# Mutating a minibinder against a Photobacterium TlpA family protein

The target was a TlpA family protein disulfide reductase from Photobacterium, and the binder was a 94-residue minibinder.

Target sequence: MIKKMTLLTLLLGGLLNTPFSYAFEDAYGKALSWQGQWKVVNYWAEWCGPCRREIPAFNQLSAELDGQVMMVGVNFDSLTGQALIETMERLNIRFPVLDEPSKIKANLPQPVVLPTTYIVNPQGEPVKMLVGEQSRQDIQKALAAAQSAT

Starting binder: EKLEKKDFGGNEKLYKLFLKMYKAVKNKDYKKAYKILMRVALKDNPFLAHEYIKEFLKRFNKEEAKEFKKKMQEVAREKGMAFAFKEEDFDFDD

This is the structural model for those sequences.
């Protein structure tokens, strides 16, 4: 009796171990890894003029950092699906943008102004917060400083 | 008066900053209010700043809170930024 119940409990415990993995997807359904690499996370909105001005530099940075550091956009208006894709196309956003950005509330401070950019370490922790419009060089400098402090 | 230290997690420094911000808003000194808001959000408590600012806004009536939002948007725009609070952040139970 006890051995059977212990075995059944372990099996049920194994089956009840969270099948929900903490997973992020971009607007196109591509999986994004939150841990394991450095990230540059940029909060933006279509109505935010300085956010729109950053986009070309962030597109360039995303391409330069491919495979080492991930550029990730977060839409402040919480757009998802096709509406998000259409907005990204209107703005010529070519870096990955989170779908369902509410999933990161526990991981990052919610900004009080836009644009706001976080440098996030491989453990998924924000280690720098940059407020206002940033150049490509501003982000590269902040990344280097954050990586050196590790 | 209406603001209490417990409203800010018992943090004396934050409590004093929000008292200064309250006085600034009451005196319509929105540039000073913006400086204090940004200090809280950038330095003193980034993770809870948005929530504490929402809690702070409950100390104002609906019209005062709407004016605060409008004025913060004006100050932020002058500094090349956009004030990132949704309309629902100011829609309190009547």
């Amino acid at each position: 009796m006890i051995k059977k119940m212990t075995l059944l409990t372990l099996l049920l415990g194994g089956l009840l171990n969270t099948p929900f993995s903490y997973a992020f997807e971009d607007a196109y359904g591509k999986a994004l890894s939150w841990q394991g690499q450095w990230k540059v996370v940029n909060y933006w909105a279509e109505w935010c003029g300085p956010c729109r001005r950053e986009i070309p530099a962030f597109n360039q940075l995303s391409a330069e950092l491919d495979g080492q550091v991930m550029m990730v956009g977060v839409n402040f208006d919480s757009l998802t699906g096709q509406a998000l894709i259409e907005t990204m196309e209107r703005l010529n956003i070519r870096f990955p943008v989170l779908d369902e950005p509410s999933k990161i509330k526990a991981n990052l401070p919610q900004p009080v102004v836009l644009p706001t950019t976080y440098i996030v370490n491989p453990q998924g922790e924000p280690v720098k917060m940059l407020v206002g419009e940033q150049s490509r060089q501003d982000i590269q400098k902040a990344l280097a400083a954050a990586q050196s402090a590790t | 008066e209406k603001l209490e230290k417990k409203d800010f997690g018992g943090n004396e420094k934050l409590y004093k900053l929000f008292l200064k911000m309250y006085k600034a808003v009451k005196n319509k000194d929105y540039k000073k209010a913006y400086k204090i808001l940004m200090r809280v959000a950038l330095k003193d408590n980034p993770f809870l700043a948005h929530e504490y600012i929402k809690e702070f806004l409950k100390r104002f009536n609906k019209e005062e809170a709407k004016e605060f939002k409008k004025k913060m948007q004006e100050v932020a725009r002058e500094k090349g930024m956009a004030f990132a609070f949704k309309e629902e952040d100011f829609d309190f139970d009547d």

The site on the target was largely hydrophobic, taking in Trp47, Cys48, Phe76, the stretch from Asn107 to Leu114, and a strand carrying Met129 and Val131. All structures and outcomes here were computed, not measured. Each design was made from and compared with the best so far, called the baseline.

## Leucine 42 to isoleucine

Mutating leucine 42 to isoleucine was predicted to leave binding about unchanged. Both side chains packed from the binder's second helix against the target's Val131, so these similar hydrophobes seemed interchangeable. The starting design remained the baseline.

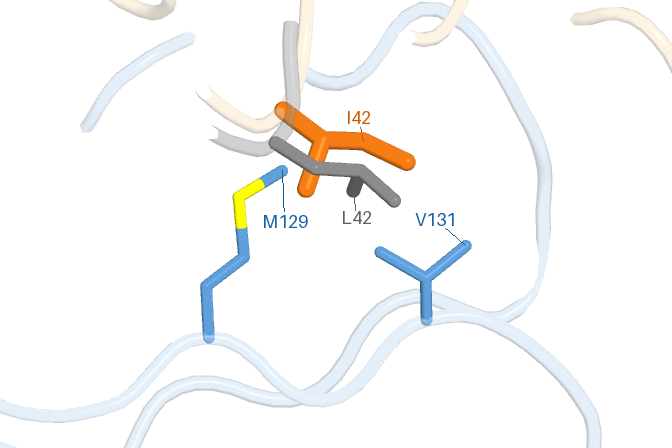
Leucine 42 to isoleucine near target Met129 and Val131, with the old side chain gray, the new one orange and target residues blue. Throughout, dashed lines are the polar contacts of just the one model drawn; the description keeps to bonds found in a majority of the models.

## Histidine 50 to glutamine

Changing histidine 50 to glutamine made the binder much worse in the predictions. From the third helix, histidine had rested against the target's Gln110 and Val112. Glutamine kept Val112 and hydrogen-bonded to the target's Pro111 backbone, but left Gln110. The binder's Tyr34, Leu37 and Phe85 also lost contacts. The new bond apparently could not replace the ring's packing.

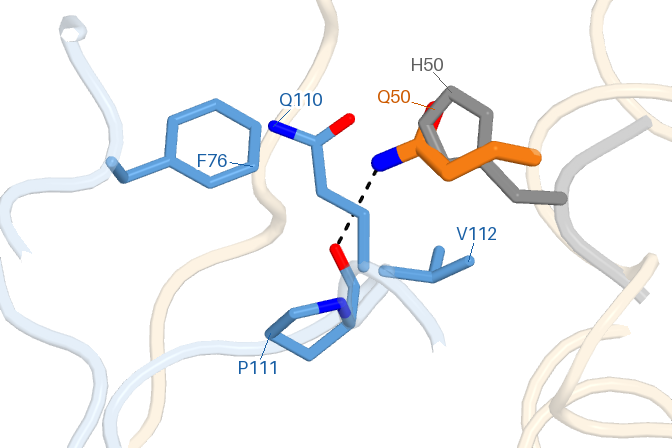
Histidine 50 to glutamine, with target Phe76, Gln110, Pro111 and Val112.

## Phenylalanine 47 to tyrosine

The phenylalanine 47 to tyrosine form was computed to perform worse than the baseline. This third-helix ring had touched the target's Asn107, Leu108, Pro109 and Pro126, whereas tyrosine kept only Leu108 and Pro109. Its hydroxyl probably fitted poorly in this mostly nonpolar patch.

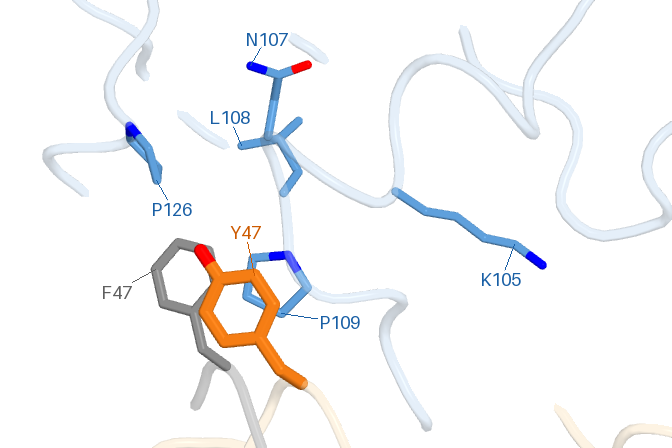
Phenylalanine 47 to tyrosine, with target Lys105, Asn107, Leu108, Pro109 and Pro126.

## Methionine 81 to leucine

With methionine 81 to leucine, the binder ranked above the baseline in predicted binding. This loop residue stayed against the target's Val113 and traded Gly132 for Val131. A branched, less flexible hydrophobe may have fitted better between the valines. This design became the baseline.

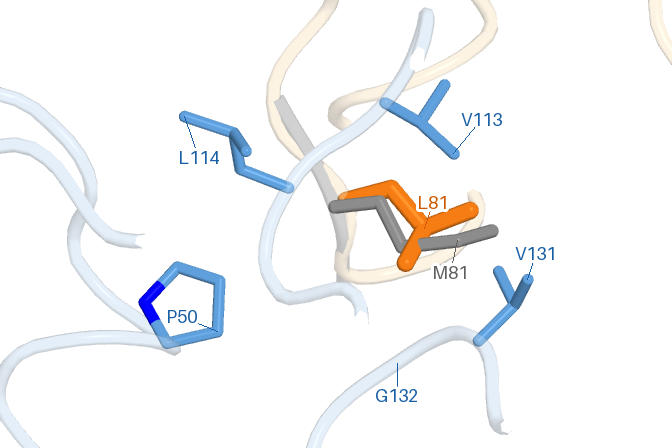
Methionine 81 to leucine, with target Pro50, Val113, Leu114, Val131 and Gly132.

## Leucine 81 to histidine and lysine 86 to tyrosine

Together, leucine 81 to histidine and lysine 86 to tyrosine were predicted to weaken binding. Histidine retained the contacts with the target's Val113 and Val131. Further along the loop, tyrosine kept lysine's contact with target Phe76 and added a hydrogen bond to Gln110. A polar ring between valines was a plausible cost, but neither mutation was tested alone.

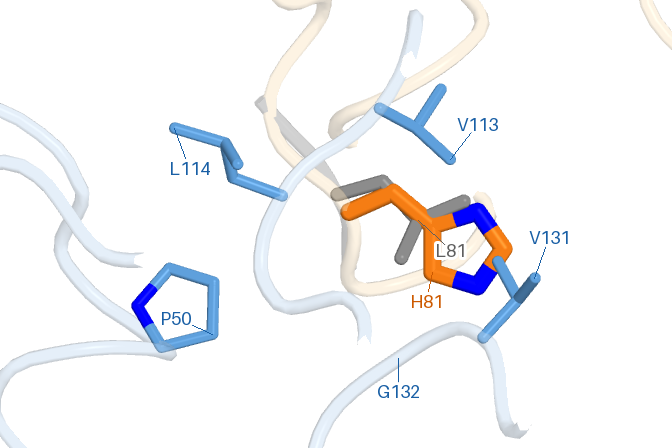
Leucine 81 to histidine, with target Pro50, Val113, Leu114, Val131 and Gly132.

## Histidine 50 to methionine

Histidine 50 to methionine made the modelled binding worse. In this baseline, histidine touched only the target's Gln110, while methionine reached Val112 too. The contacts therefore did not explain the decline, although, as with glutamine, a flexible chain had replaced a ring.

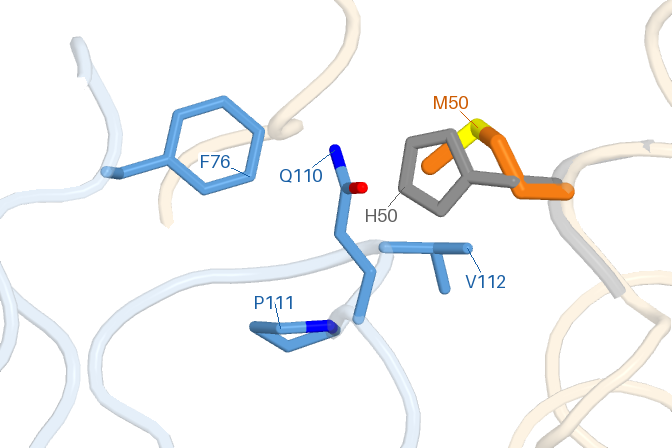
Histidine 50 to methionine, with target Phe76, Gln110, Pro111 and Val112.

## Isoleucine 53 to methionine and alanine 84 to isoleucine

The form combining isoleucine 53 to methionine with alanine 84 to isoleucine was predicted to perform far worse. Its placement on the target was too uncertain to read contacts from. Ile53, in the third helix, had only grazed the target's Val112. Ala84, in the loop, had nestled against target Phe76, Val112, Val113 and Leu114, with a backbone hydrogen bond to Val112. Crowding at 84 seemed likely, though the mutations were not separated.

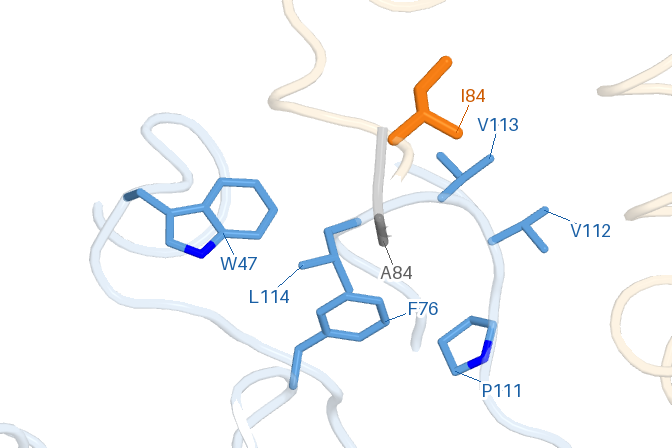
Alanine 84 to isoleucine, with target Trp47, Phe76 and Pro111 through Leu114.

## Alanine 82 to valine

With alanine 82 to valine, predicted binding ranked alongside the baseline. Both loop residues lay against the target's Trp47 and Cys48 and made a backbone hydrogen bond with Leu114. Valine also reached target Pro50, suggesting spare room but little reward for filling it. The baseline kept alanine.

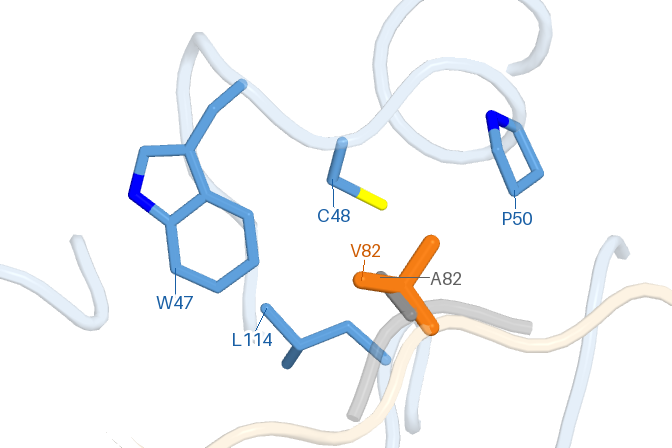
Alanine 82 to valine, with target Trp47, Cys48, Pro50 and Leu114.

## Leucine 42 to phenylalanine and alanine 82 to glutamate

Leucine 42 to phenylalanine with alanine 82 to glutamate was predicted to make little difference to binding. Phenylalanine extended beyond the target's Val131 to Val112, Val113 and Met129, while binder Pro46 lost its contact with Met129. Glutamate preserved alanine's packing and backbone bond. Both seemed tolerated, although opposing effects could have cancelled. Neither was carried forward.

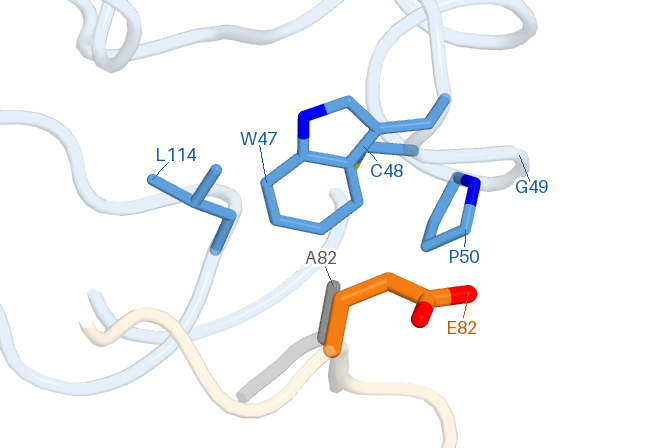
Alanine 82 to glutamate, with the old binder laid onto the new pose, beside target Trp47 through Pro50 and Leu114.

## Alanine 84 to serine

Alanine 84 to serine made the binder a weaker predicted partner. Serine kept the backbone bond and added hydrogen bonds to the backbone of the target's Pro111 and Val112, but lost packing on Val113 and Leu114. In this hydrophobic spot, the new bonds may not have repaid the cost of stripping water from a hydroxyl.

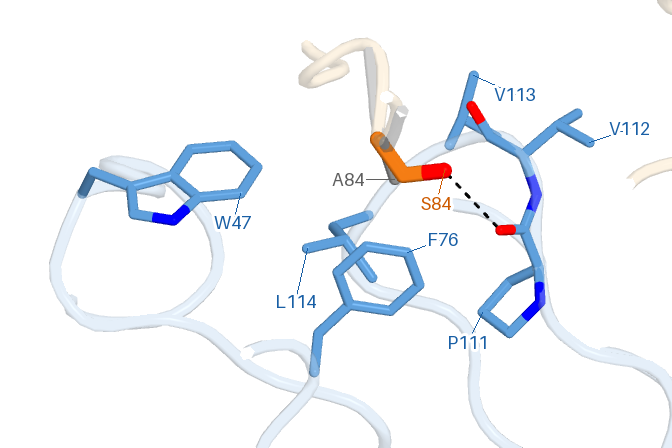
Alanine 84 to serine, with target Trp47, Phe76 and Pro111 through Leu114.

## Alanine 41 to isoleucine

The alanine 41 to isoleucine form was computed to bind far worse than the baseline. Both residues touched the target's Val112 from the second helix, so the added bulk found no new partner and probably crowded a close fit. Binder Lys86 also came near the target's like-charged Lys105.

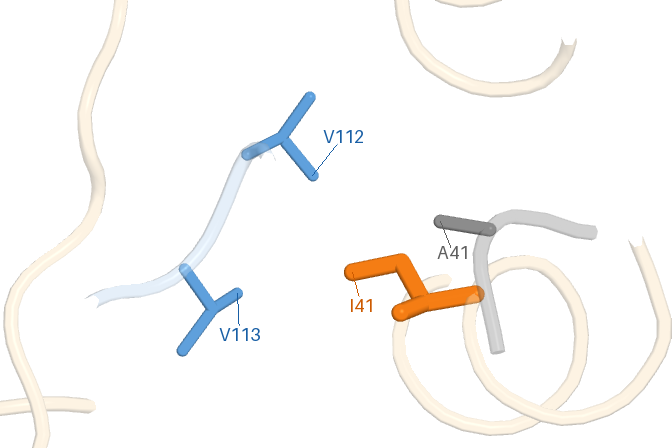
Alanine 41 to isoleucine, with target Val112 and Val113.

## Leucine 81 to phenylalanine and alanine 82 to lysine

With leucine 81 to phenylalanine and alanine 82 to lysine, predicted binding ranked far below the baseline. No reliable bound arrangement emerged. Enlarging these neighbors together may have disturbed the loop's fit against the target's Val113, Val131, Trp47 and Cys48.

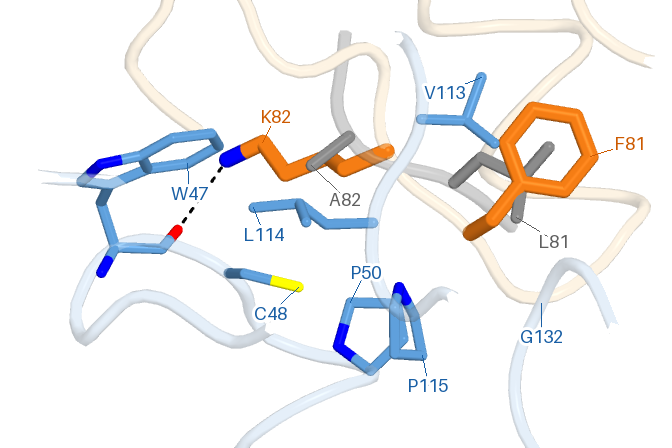
Leucine 81 to phenylalanine and alanine 82 to lysine, with target Trp47, Cys48, Pro50, Val113, Leu114, Pro115 and Gly132.

## Alanine 82 to lysine

Alone, alanine 82 to lysine was predicted to weaken binding. Lysine preserved alanine's packing and backbone bond, so the contacts offered no explanation. Since valine and glutamate had appeared tolerable, positive charge was a likelier culprit than size. The steeper fall in the preceding design suggested that Phe81 had added a penalty.

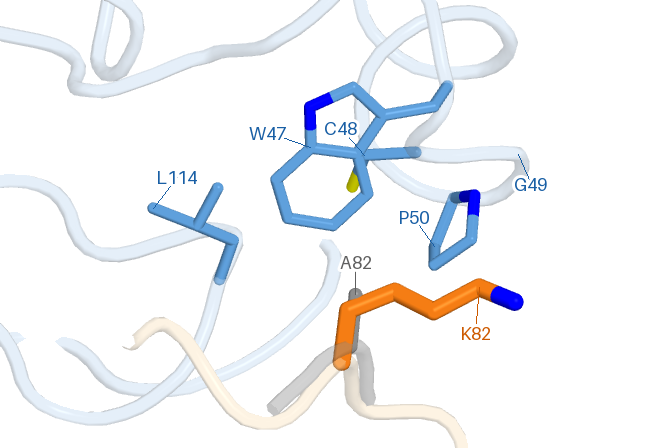
Alanine 82 to lysine, with target Trp47 through Pro50 and Leu114.

## Histidine 50 to phenylalanine and phenylalanine 90 to tyrosine

Pairing histidine 50 to phenylalanine with phenylalanine 90 to tyrosine made the modelled binding better. Phe50 kept the contact with the target's Gln110 and added Phe76 and Val112. Position 90, a loop residue previously without a steady partner, now lay against target Trp47, as did binder Lys86 and Asp91. Binder Ile53 settled against Val112, while Ala84 lost Val113 and Leu114. Broader aromatic packing plausibly helped, though neither mutation could be credited alone. This design became the baseline.

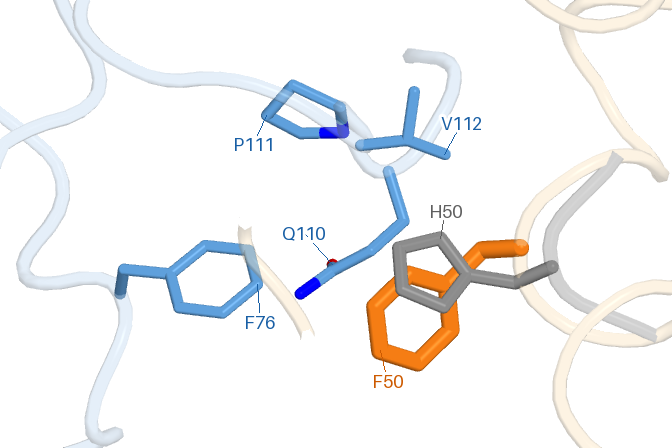
Histidine 50 to phenylalanine, with target Phe76, Gln110, Pro111 and Val112.

## Lysine 32 to arginine and alanine 41 to isoleucine

The form carrying lysine 32 to arginine and alanine 41 to isoleucine was predicted to perform far worse. Position 32, in the second helix, had no lasting target contact before or after. Ile41 still touched the target's Val112, but the binder shifted, and its Leu37, Met38 and Pro46 lost their respective contacts with Val112, Val113 and Pro109. Given its earlier solo result, Ile41 was the likely cause.

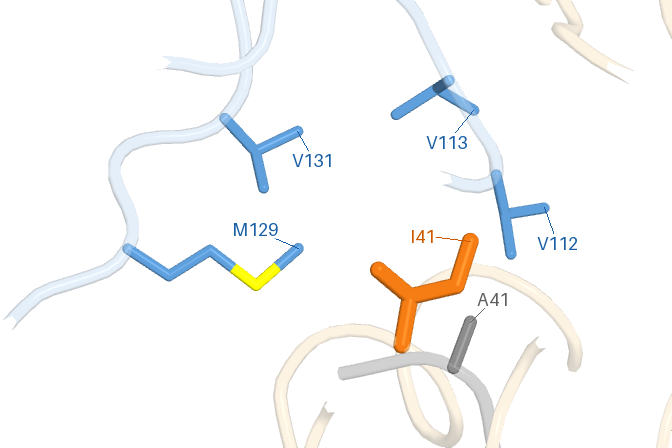
Alanine 41 to isoleucine, with target Val112, Val113, Met129 and Val131.

## The resulting binder

The best design carried methionine 81 to leucine, histidine 50 to phenylalanine and phenylalanine 90 to tyrosine. Its predicted binding ranked far above the start, with a confidently modelled interface.

Final binder: EKLEKKDFGGNEKLYKLFLKMYKAVKNKDYKKAYKILMRVALKDNPFLAFEYIKEFLKRFNKEEAKEFKKKMQEVAREKGLAFAFKEEDYDFDD

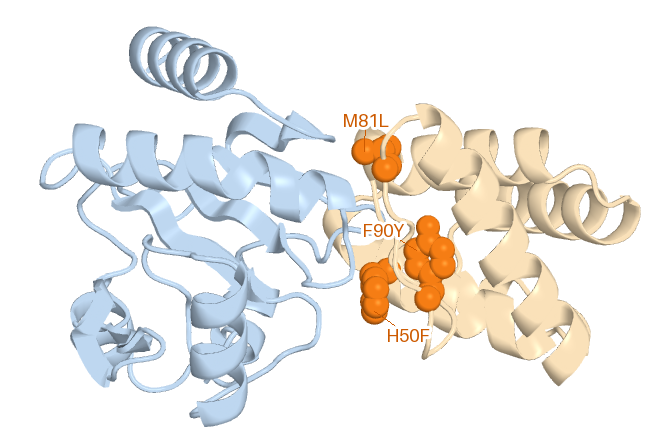
The final complex, with the target pale blue, the binder pale orange and side chains differing from the start as orange spheres.

## What this target wants

The predictions favored close hydrophobic packing around the target's Val112 and Val113. On the binder, that meant small alanines at 41 and 84, leucine at 81, and phenylalanine at 47 against the Pro109 patch. Phenylalanine at 50 and tyrosine at 90 were favored as a pair, covering target Phe76 and Trp47. Position 42 accepted several hydrophobes, and 82 allowed some variety while keeping its backbone bond.

In the final model, backbone hydrogen bonds tied binder residues 82 and 84 to target Leu114 and Val112. The binder's Asp91, Asp93 and Asp94 formed salt bridges with target Arg52 or Arg53, although no mutation tested them.

The predictions argued against bulk at 41 and probably 84, hydroxyls at 47 and 84, flexible chains at 50, lysine at 82 and, less certainly, rings at 81. Extra hydrogen bonds did not make up for lost packing.